The surface covered by this nanobody is a largely helical face of a phage-related protein from Aromatoleum aromaticum, where exposed phenylalanines lie among arginines and a glutamate. All structures and binding outcomes here are computed from modelled interfaces, not measured.

Target sequence: MAAGRDLTNYQTTLIIGQMKTLRFVGSSLDDLQDFPADARRAAGFELFAVQRGLMPTDFKPMLAVGPGAYEIRLHVLGEWRVIYVARFEDAVYVLHAFQKKTQKTPKQDIELAARRYKQIGDRT

Starting nanobody: QVQLVETGGGLVQAGGSLRLSCAASGRTSDIDFMAWFRQAPGTEREFVALIDIDGRARYADSVKGRFVISRDNDKNMAYLQMNSLKSEDTAIYYCGAYDLNFKELSDGFENGAYWGQGTQVTVSS

Predicted starting complex, target first:
């Protein structure tokens, strides 16, 4: 936790209720950072909403990944996907971020997200 | 550093309307999205609305259909048009501005958020 990254002098007085933090599993943060800038911002906007208990604007349930997993669908400078799970009390977990290409199989991305989903259970 | 100042609060009758404004100054080119939150006495701070740089908006269920968030990027302004006001909308309304910085994330996207001092909205029946 980066305590020196306090956002404003209002942070402690503004946060009375809980908001879930984001946690990035495996390389998901690096993969998200590799999105083009506009796609990264769109992903951040949607993840901010998810942290507050909202569903993404455009999403798909990802049952093959695990219970409560969803895919954020972004249509900015291409087709981008962010797989997450928010059913755990401690955080919203970002499992995988990738570009959906017509020639790539989504099976590899689903399997990666599913492996990372299982890693969350190991941290209880 | 970004500074935010909310204006437009006041006393209004139930069923009435108010428009809140949020003026951002300072390093405003770093702002990725803006939001409104509210807090009534004895309650937790509640999310109201969120808007990104392209004008896409999200709303809490309690205000959907009655409130409209908008922004003017050239003036670094965000607005909250509040219609069909109810007594339960009585609260201090806070504007927030967010600068997403992925490079130093250790625990989330929340780094770089800025908040204003708030403006009181009171809805009388």
């Amino acid at each position: 936790m980066a305590a020196g990254r306090d956002l404003t002098n209002y942070q402690t007085t503004l946060i009375i209720g809980q908001m879930k933090t984001l946690r990035f599993v495996g390389s998901s943060l690096d993969d998200l950072q590799d999105f083009p800038a506009d796609a990264r911002r769109a992903a951040g906007f949607e993840l901010f909403a998810v942290q507050r208990g909202l569903m993404p604007t455009d999403f798909k349930p990802m049952l093959a990944v695990g219970p409560g997993a969803y895919e954020i669908r972004l249509h900015v400078l291409g087709e981008w996907r962010v797989i997450y799970v928010a059913r755990f009390e401690d955080a919203v977990y970002v499992l995988h971020a990738f570009q959906k290409k017509t020639q790539k199989t989504p099976k590899q991305d689903i399997e990666l997200a599913a492996r990372r989903y299982k890693q969350i259970g190991d941290r209880t | 550093q970004v500074q935010l100042v909310e204006t437009g609060g006041g006393l209004v009758q139930a069923g009435g309307s108010l428009r809140l404004s949020c003026a951002a100054s300072g390093r405003t080119s770093d702002i990725d999205f803006m939001a409104w939150f509210r807090q009534a006495p004895g309650t937790e701070r509640e999310f109201v609305a969120l808007i990104d740089i392209d004008g896409r908006a999200r709303y809490a269920d309690s205000v959907k259909g009655r409130f409209v968030i908008s922004r003017d990027n050239d003036k670094n302004m965000a607005y909250l048009q509040m219609n069909s006001l109810k007594s339960e909308d009585t609260a201090i309304y806070y504007c927030g501005a967010y600068d997403l910085n992925f490079k130093e994330l250790s625990d989330g996207f929340e780094n770089g958020a800025y908040w204003g001092q708030g403006t009181q909205v009171t809805v009388s029946s």

Numbering is sequential along each chain and follows no antibody scheme. At the start, CDR2 lies against target Phe45, CDR1 touches target Arg41 and Phe48, and CDR3 reaches target Phe24, Leu29 and Leu32. Each candidate is compared with the parent sequence, the best design so far, and its edit is carried forward only where stated.

The first candidate changes Ile51 to Thr in CDR2, where the isoleucine only grazes target Phe45. It is predicted to bind much more tightly and becomes the parent sequence. Thr51 is just as peripheral, but the nanobody shifts: its Phe33 moves from target Phe48 to Arg41 and Gly44, and its Asp54 gains a salt bridge to target Arg41. The benefit is probably indirect, arising from how the loop sits.

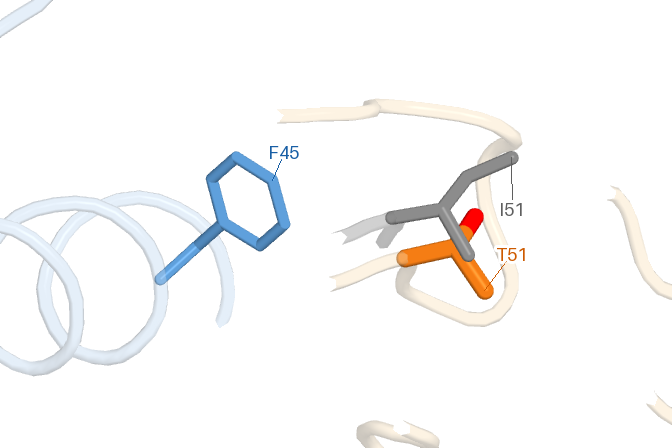
Ile51 to Thr beside target Phe45, with the old side chain gray, the new one orange and target residues blue. Throughout, dashed lines are the polar contacts of just the one model drawn; the text counts only contacts that most of the models share.

Tyr98 to Asp replaces a CDR3 residue that has no stable target contact in this parent sequence. The edit is predicted to impair binding severely. Aspartate makes no stable contact either, so contacts do not explain the loss; the ring may support the nanobody's own structure.

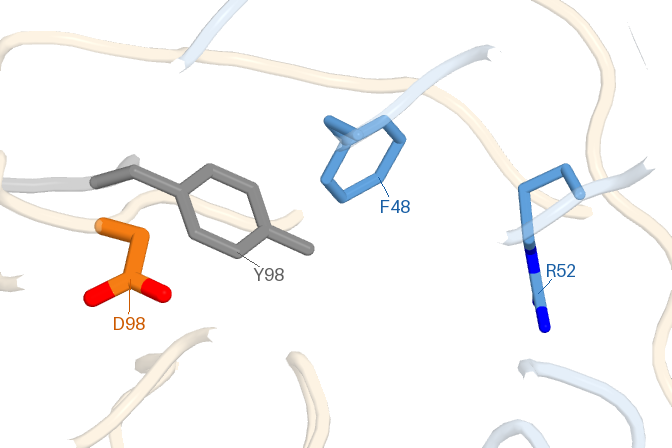
Tyr98 to Asp, with target Phe48 and Arg52.

Arg58 to Asn alters a CDR2 side chain that rests on target Phe45, forms a salt bridge with Glu46 and hydrogen-bonds to the Met55 backbone. This candidate underperforms in silico. In a shifted pose, asparagine keeps target Phe45 and hydrogen-bonds to Arg52, which apparently does not replace the lost polar contacts.

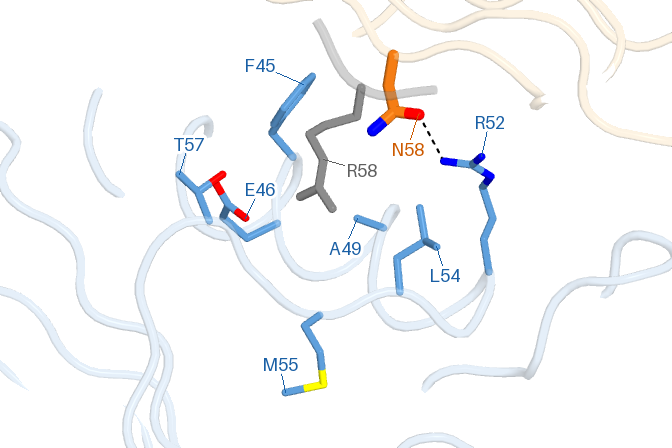
Arg58 to Asn, with target Phe45, Glu46, Arg52 and Met55.

Asp52 to Pro edits another CDR2 residue lying against target Phe45. Predicted binding is much weaker. No reliable pose emerges, so new contacts cannot be assigned. Proline restricts the backbone and lacks an amide hydrogen, and may distort the loop.

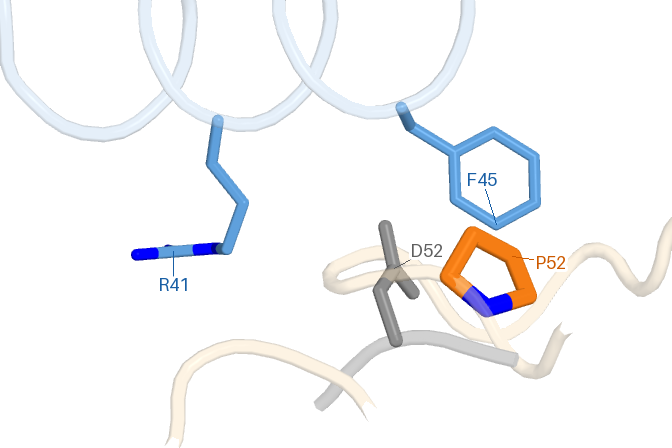
Asp52 to Pro, overlaid on the parent sequence's pose, with target Arg41 and Phe45.

Arg58 to Tyr returns to the arginine that engages target Phe45, Glu46 and Met55. The candidate is predicted to bind more weakly. Yet in the adjusted pose, tyrosine touches target Phe45, Ala49, Leu54 and Pro56 and hydrogen-bonds to Glu46, Thr57 and the Met55 backbone. These contacts do not explain the result, though accommodating the large ring may carry a cost.

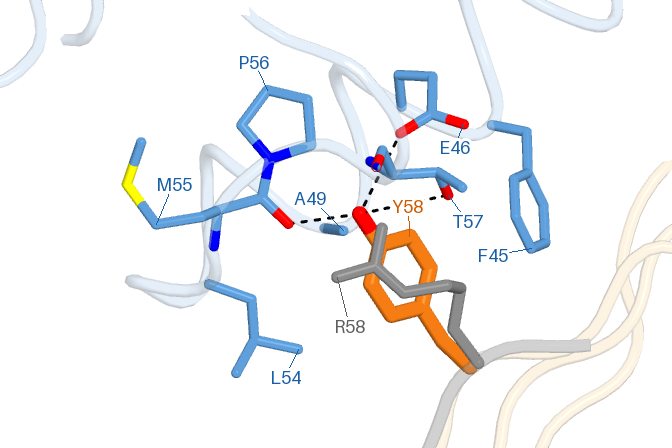
Arg58 to Tyr, with target Phe45, Glu46, Ala49 and Leu54 through Thr57.

Asp54 to Ala replaces the CDR2 carboxylate paired with target Arg41. Predicted binding is essentially unchanged, and the parent sequence stays. Alanine has no lasting target contact, suggesting that the salt bridge contributes little overall, as is common for charge pairs near solvent.

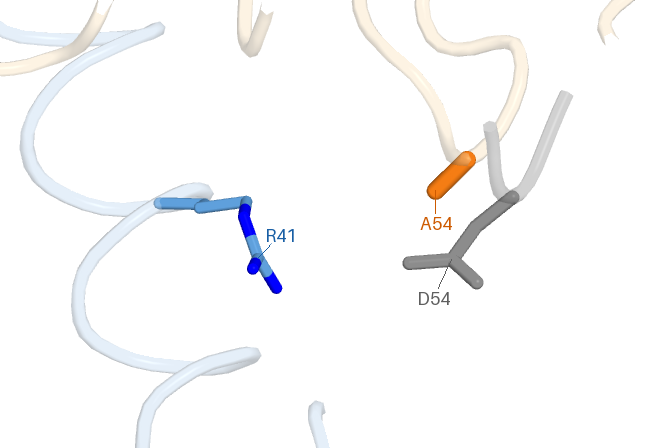
Asp54 to Ala, with target Arg41.

Ala57 to Pro changes a CDR2 residue that just brushes target Phe45. In silico, it underperforms by a wide margin. Proline makes no steady contact, and the nanobody moves, separating its Phe33 and Ile53 from target Arg41 and its Phe47 from target Phe48. Altered backbone geometry is a plausible cause.

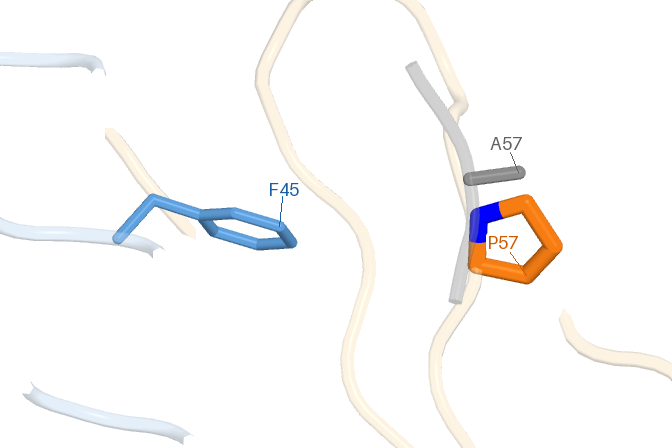
Ala57 to Pro, with target Phe45.

Arg58 to His exchanges the side chain contacting target Phe45, Glu46 and Met55 for an imidazole. The edit is predicted to improve binding and is carried forward. With a change of pose, histidine sits against target Phe45, Ala49 and Pro56 and hydrogen-bonds to Glu46, while binder Asp54 loses its salt bridge. A compact polar ring seems to suit this site, packing more broadly than asparagine with less bulk than tyrosine.

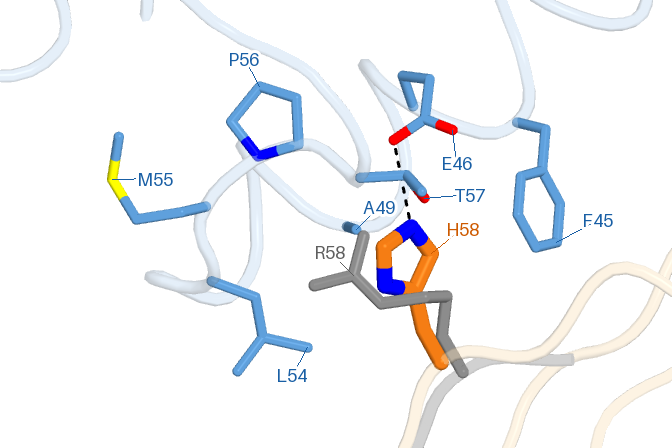
Arg58 to His, with target Phe45, Glu46, Ala49 and Pro56.

Leu50 to Ile reshapes a CDR2 side chain touching target Phe45 and Phe48. This candidate outperforms the parent sequence in silico and replaces it. The partners remain the same, so the gain may reflect a subtler fit of the beta-branched side chain against these rings.

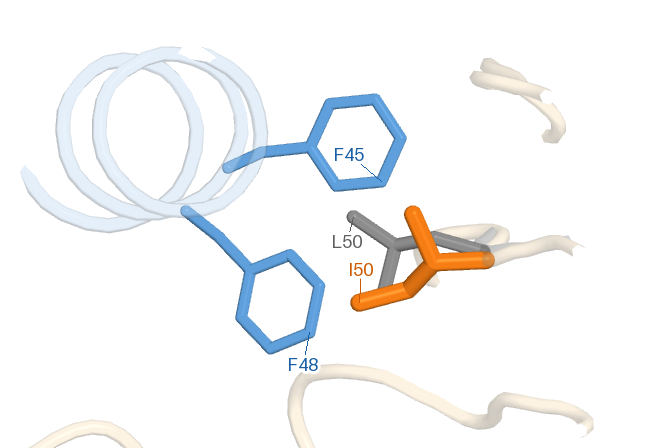
Leu50 to Ile, with target Phe45 and Phe48.

Phe109 to Ser affects a CDR3 ring in marginal contact with target Met19 and Gln51. The candidate is predicted to bind far more weakly. Serine has no steady partner, and binder Asp32 and Phe33 lose their packing on target Arg41, although binder Asp54 regains its salt bridge. The phenylalanine may brace the binding loops.

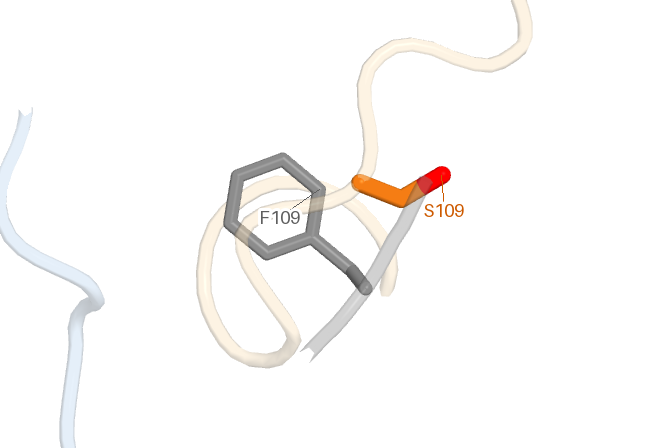
Phe109 to Ser, with the earlier binder overlaid on the new pose and no target residue near enough to draw.

Thr51 to Ile reverses the first edit, at a residue that still only skims target Phe45. Predicted binding falls sharply. Isoleucine touches just as lightly, but the pose changes: binder Phe102 leaves target Leu32, and binder Leu105 trades target Leu22 for Leu29. This again suggests that position 51 influences how the whole nanobody sits.

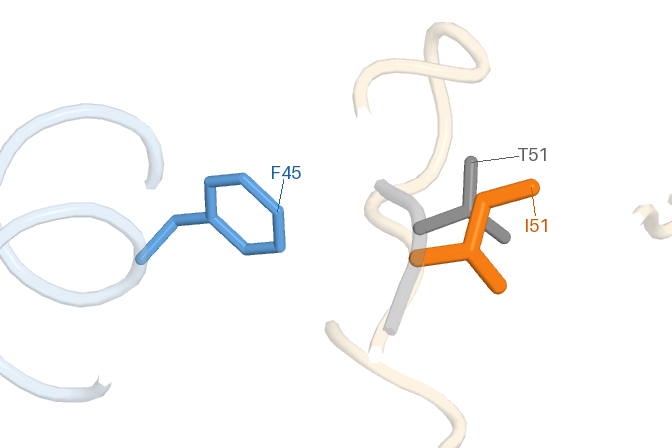
Thr51 to Ile, with target Phe45.

His58 to Asn replaces the ring that meets target Phe45, Ala49 and Pro56 and hydrogen-bonds to Glu46. The edit is predicted to impair binding greatly. Asparagine retains only target Phe45, suggesting that a small polar group cannot span this site.

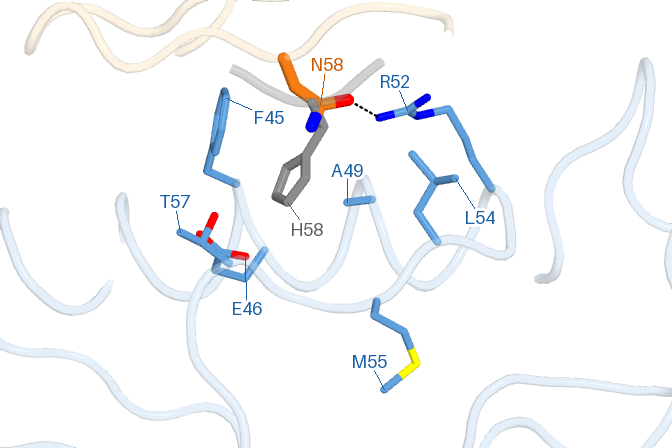
His58 to Asn, with target Phe45, Glu46 and Ala49.

Phe33 to Leu alters the CDR1 residue lying across target Arg41, Gly44 and Phe45. This candidate strongly underperforms in silico. Leucine reaches only target Phe45, and in the shifted pose binder Ile50 loses that ring and binder Ile53 loses target Arg41. A broad aromatic face probably covers the helix better where glycine leaves its backbone exposed.

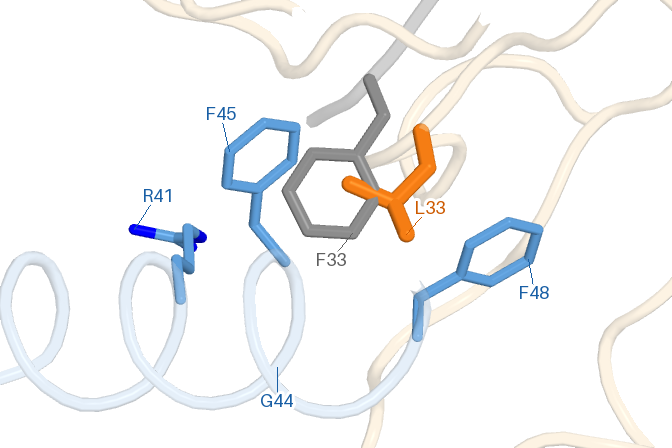
Phe33 to Leu, with target Arg41, Gly44, Phe45 and Phe48.

Tyr59 to Phe removes a hydroxyl from a CDR2 residue in glancing contact with target Leu54. The candidate performs about equally in silico and is not retained. Phenylalanine is similarly peripheral, so the hydroxyl appears dispensable.

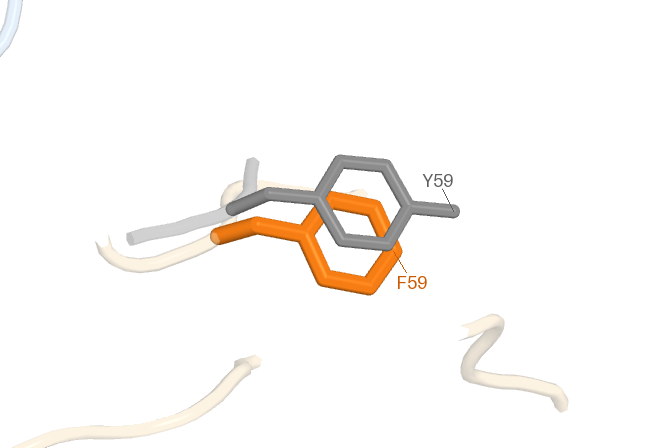
Tyr59 to Phe, with no target residue near enough to draw.

His58 to Leu puts an aliphatic group where histidine engages target Phe45, Glu46, Ala49 and Pro56. Much weaker binding is predicted. The nanobody resettles with leucine against target Phe45, Phe48, Ala49 and Leu54, without the hydrogen bond to Glu46. Hydrophobic packing alone seems insufficient here.

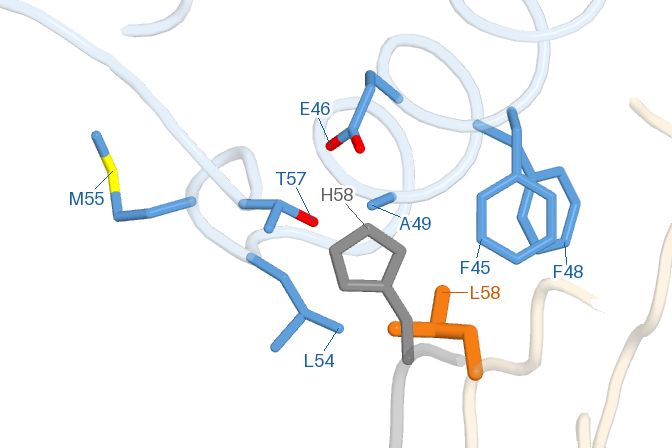
His58 to Leu, with target Phe45, Glu46, Phe48, Ala49 and Leu54.

Phe33 to Tyr adds a hydroxyl to the CDR1 ring covering target Arg41, Gly44 and Phe45. The candidate is predicted to bind more tightly and becomes the parent sequence. Tyrosine keeps that packing and hydrogen-bonds to the target backbone at Arg41 and Phe45. As the pose adjusts, binder Leu100 reaches target Arg40, and binder Leu105 reaches target Gly44 and Phe48. The gain plausibly comes from anchoring the ring while preserving its flat face.

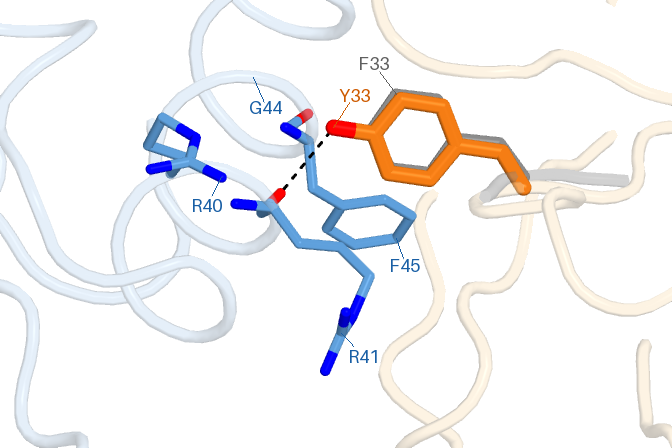
Phe33 to Tyr, with target Arg40, Arg41, Gly44 and Phe45.

Ser106 to Asp changes a CDR3 residue that lies against Leu22, in a target strand, and shares a main-chain hydrogen bond with it. The edit is predicted to impair binding. The aspartate's backbone bonds to target Thr21 instead, and neighbouring binder Leu105 loses target Gly44, Phe48 and Gln51. The larger, charged side chain may displace the loop along the strand.

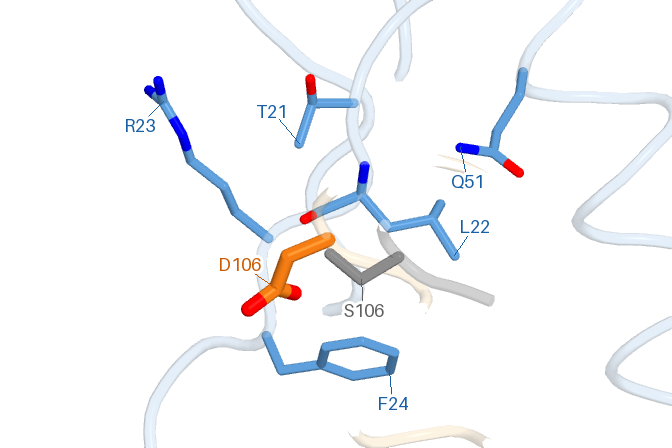
Ser106 to Asp, with target Thr21 through Phe24 and Gln51.

The best design overall combines Phe33 to Tyr, Leu50 to Ile, Ile51 to Thr and Arg58 to His. It is predicted to bind much more tightly than the starting nanobody, and its interface is modelled with confidence.

Final nanobody: QVQLVETGGGLVQAGGSLRLSCAASGRTSDIDYMAWFRQAPGTEREFVAITDIDGRAHYADSVKGRFVISRDNDKNMAYLQMNSLKSEDTAIYYCGAYDLNFKELSDGFENGAYWGQGTQVTVSS

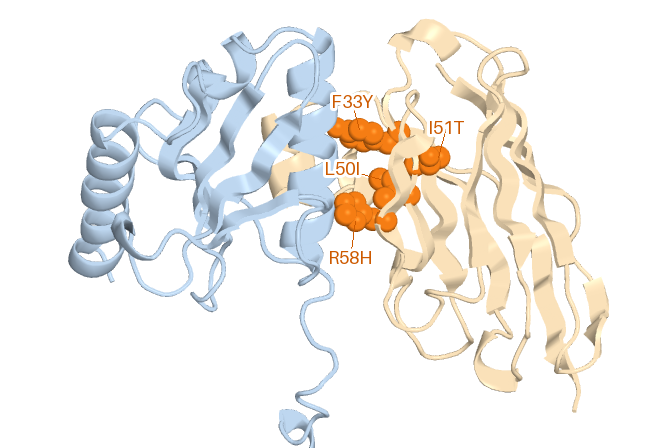
The final complex, with the target pale blue, the binder pale orange and side chains that differ from the start as orange spheres.

The predictions favor a binder that covers the target helix from Arg41 to Ala49 with close packing and well-placed hydrogen bonds. At binder position 33 they favor an aromatic ring over target Gly44, preferably tyrosine, and at 50, isoleucine against target Phe45 and Phe48. At binder position 58, compact histidine bonded to target Glu46 is preferred to arginine, tyrosine, asparagine or leucine. In CDR3, Leu100, Phe102 and Leu105 supply hydrophobic contacts and Glu110 pairs with target Arg52, though no edit tests them, while serine is favored over aspartate at 106, beside the target strand.

The predictions also favor keeping binder Thr51, Tyr98 and Phe109, which matter despite little direct contact when edited. They disfavor proline at binder positions 52 and 57, and are largely indifferent to the binder's Asp54 charge and Tyr59 hydroxyl.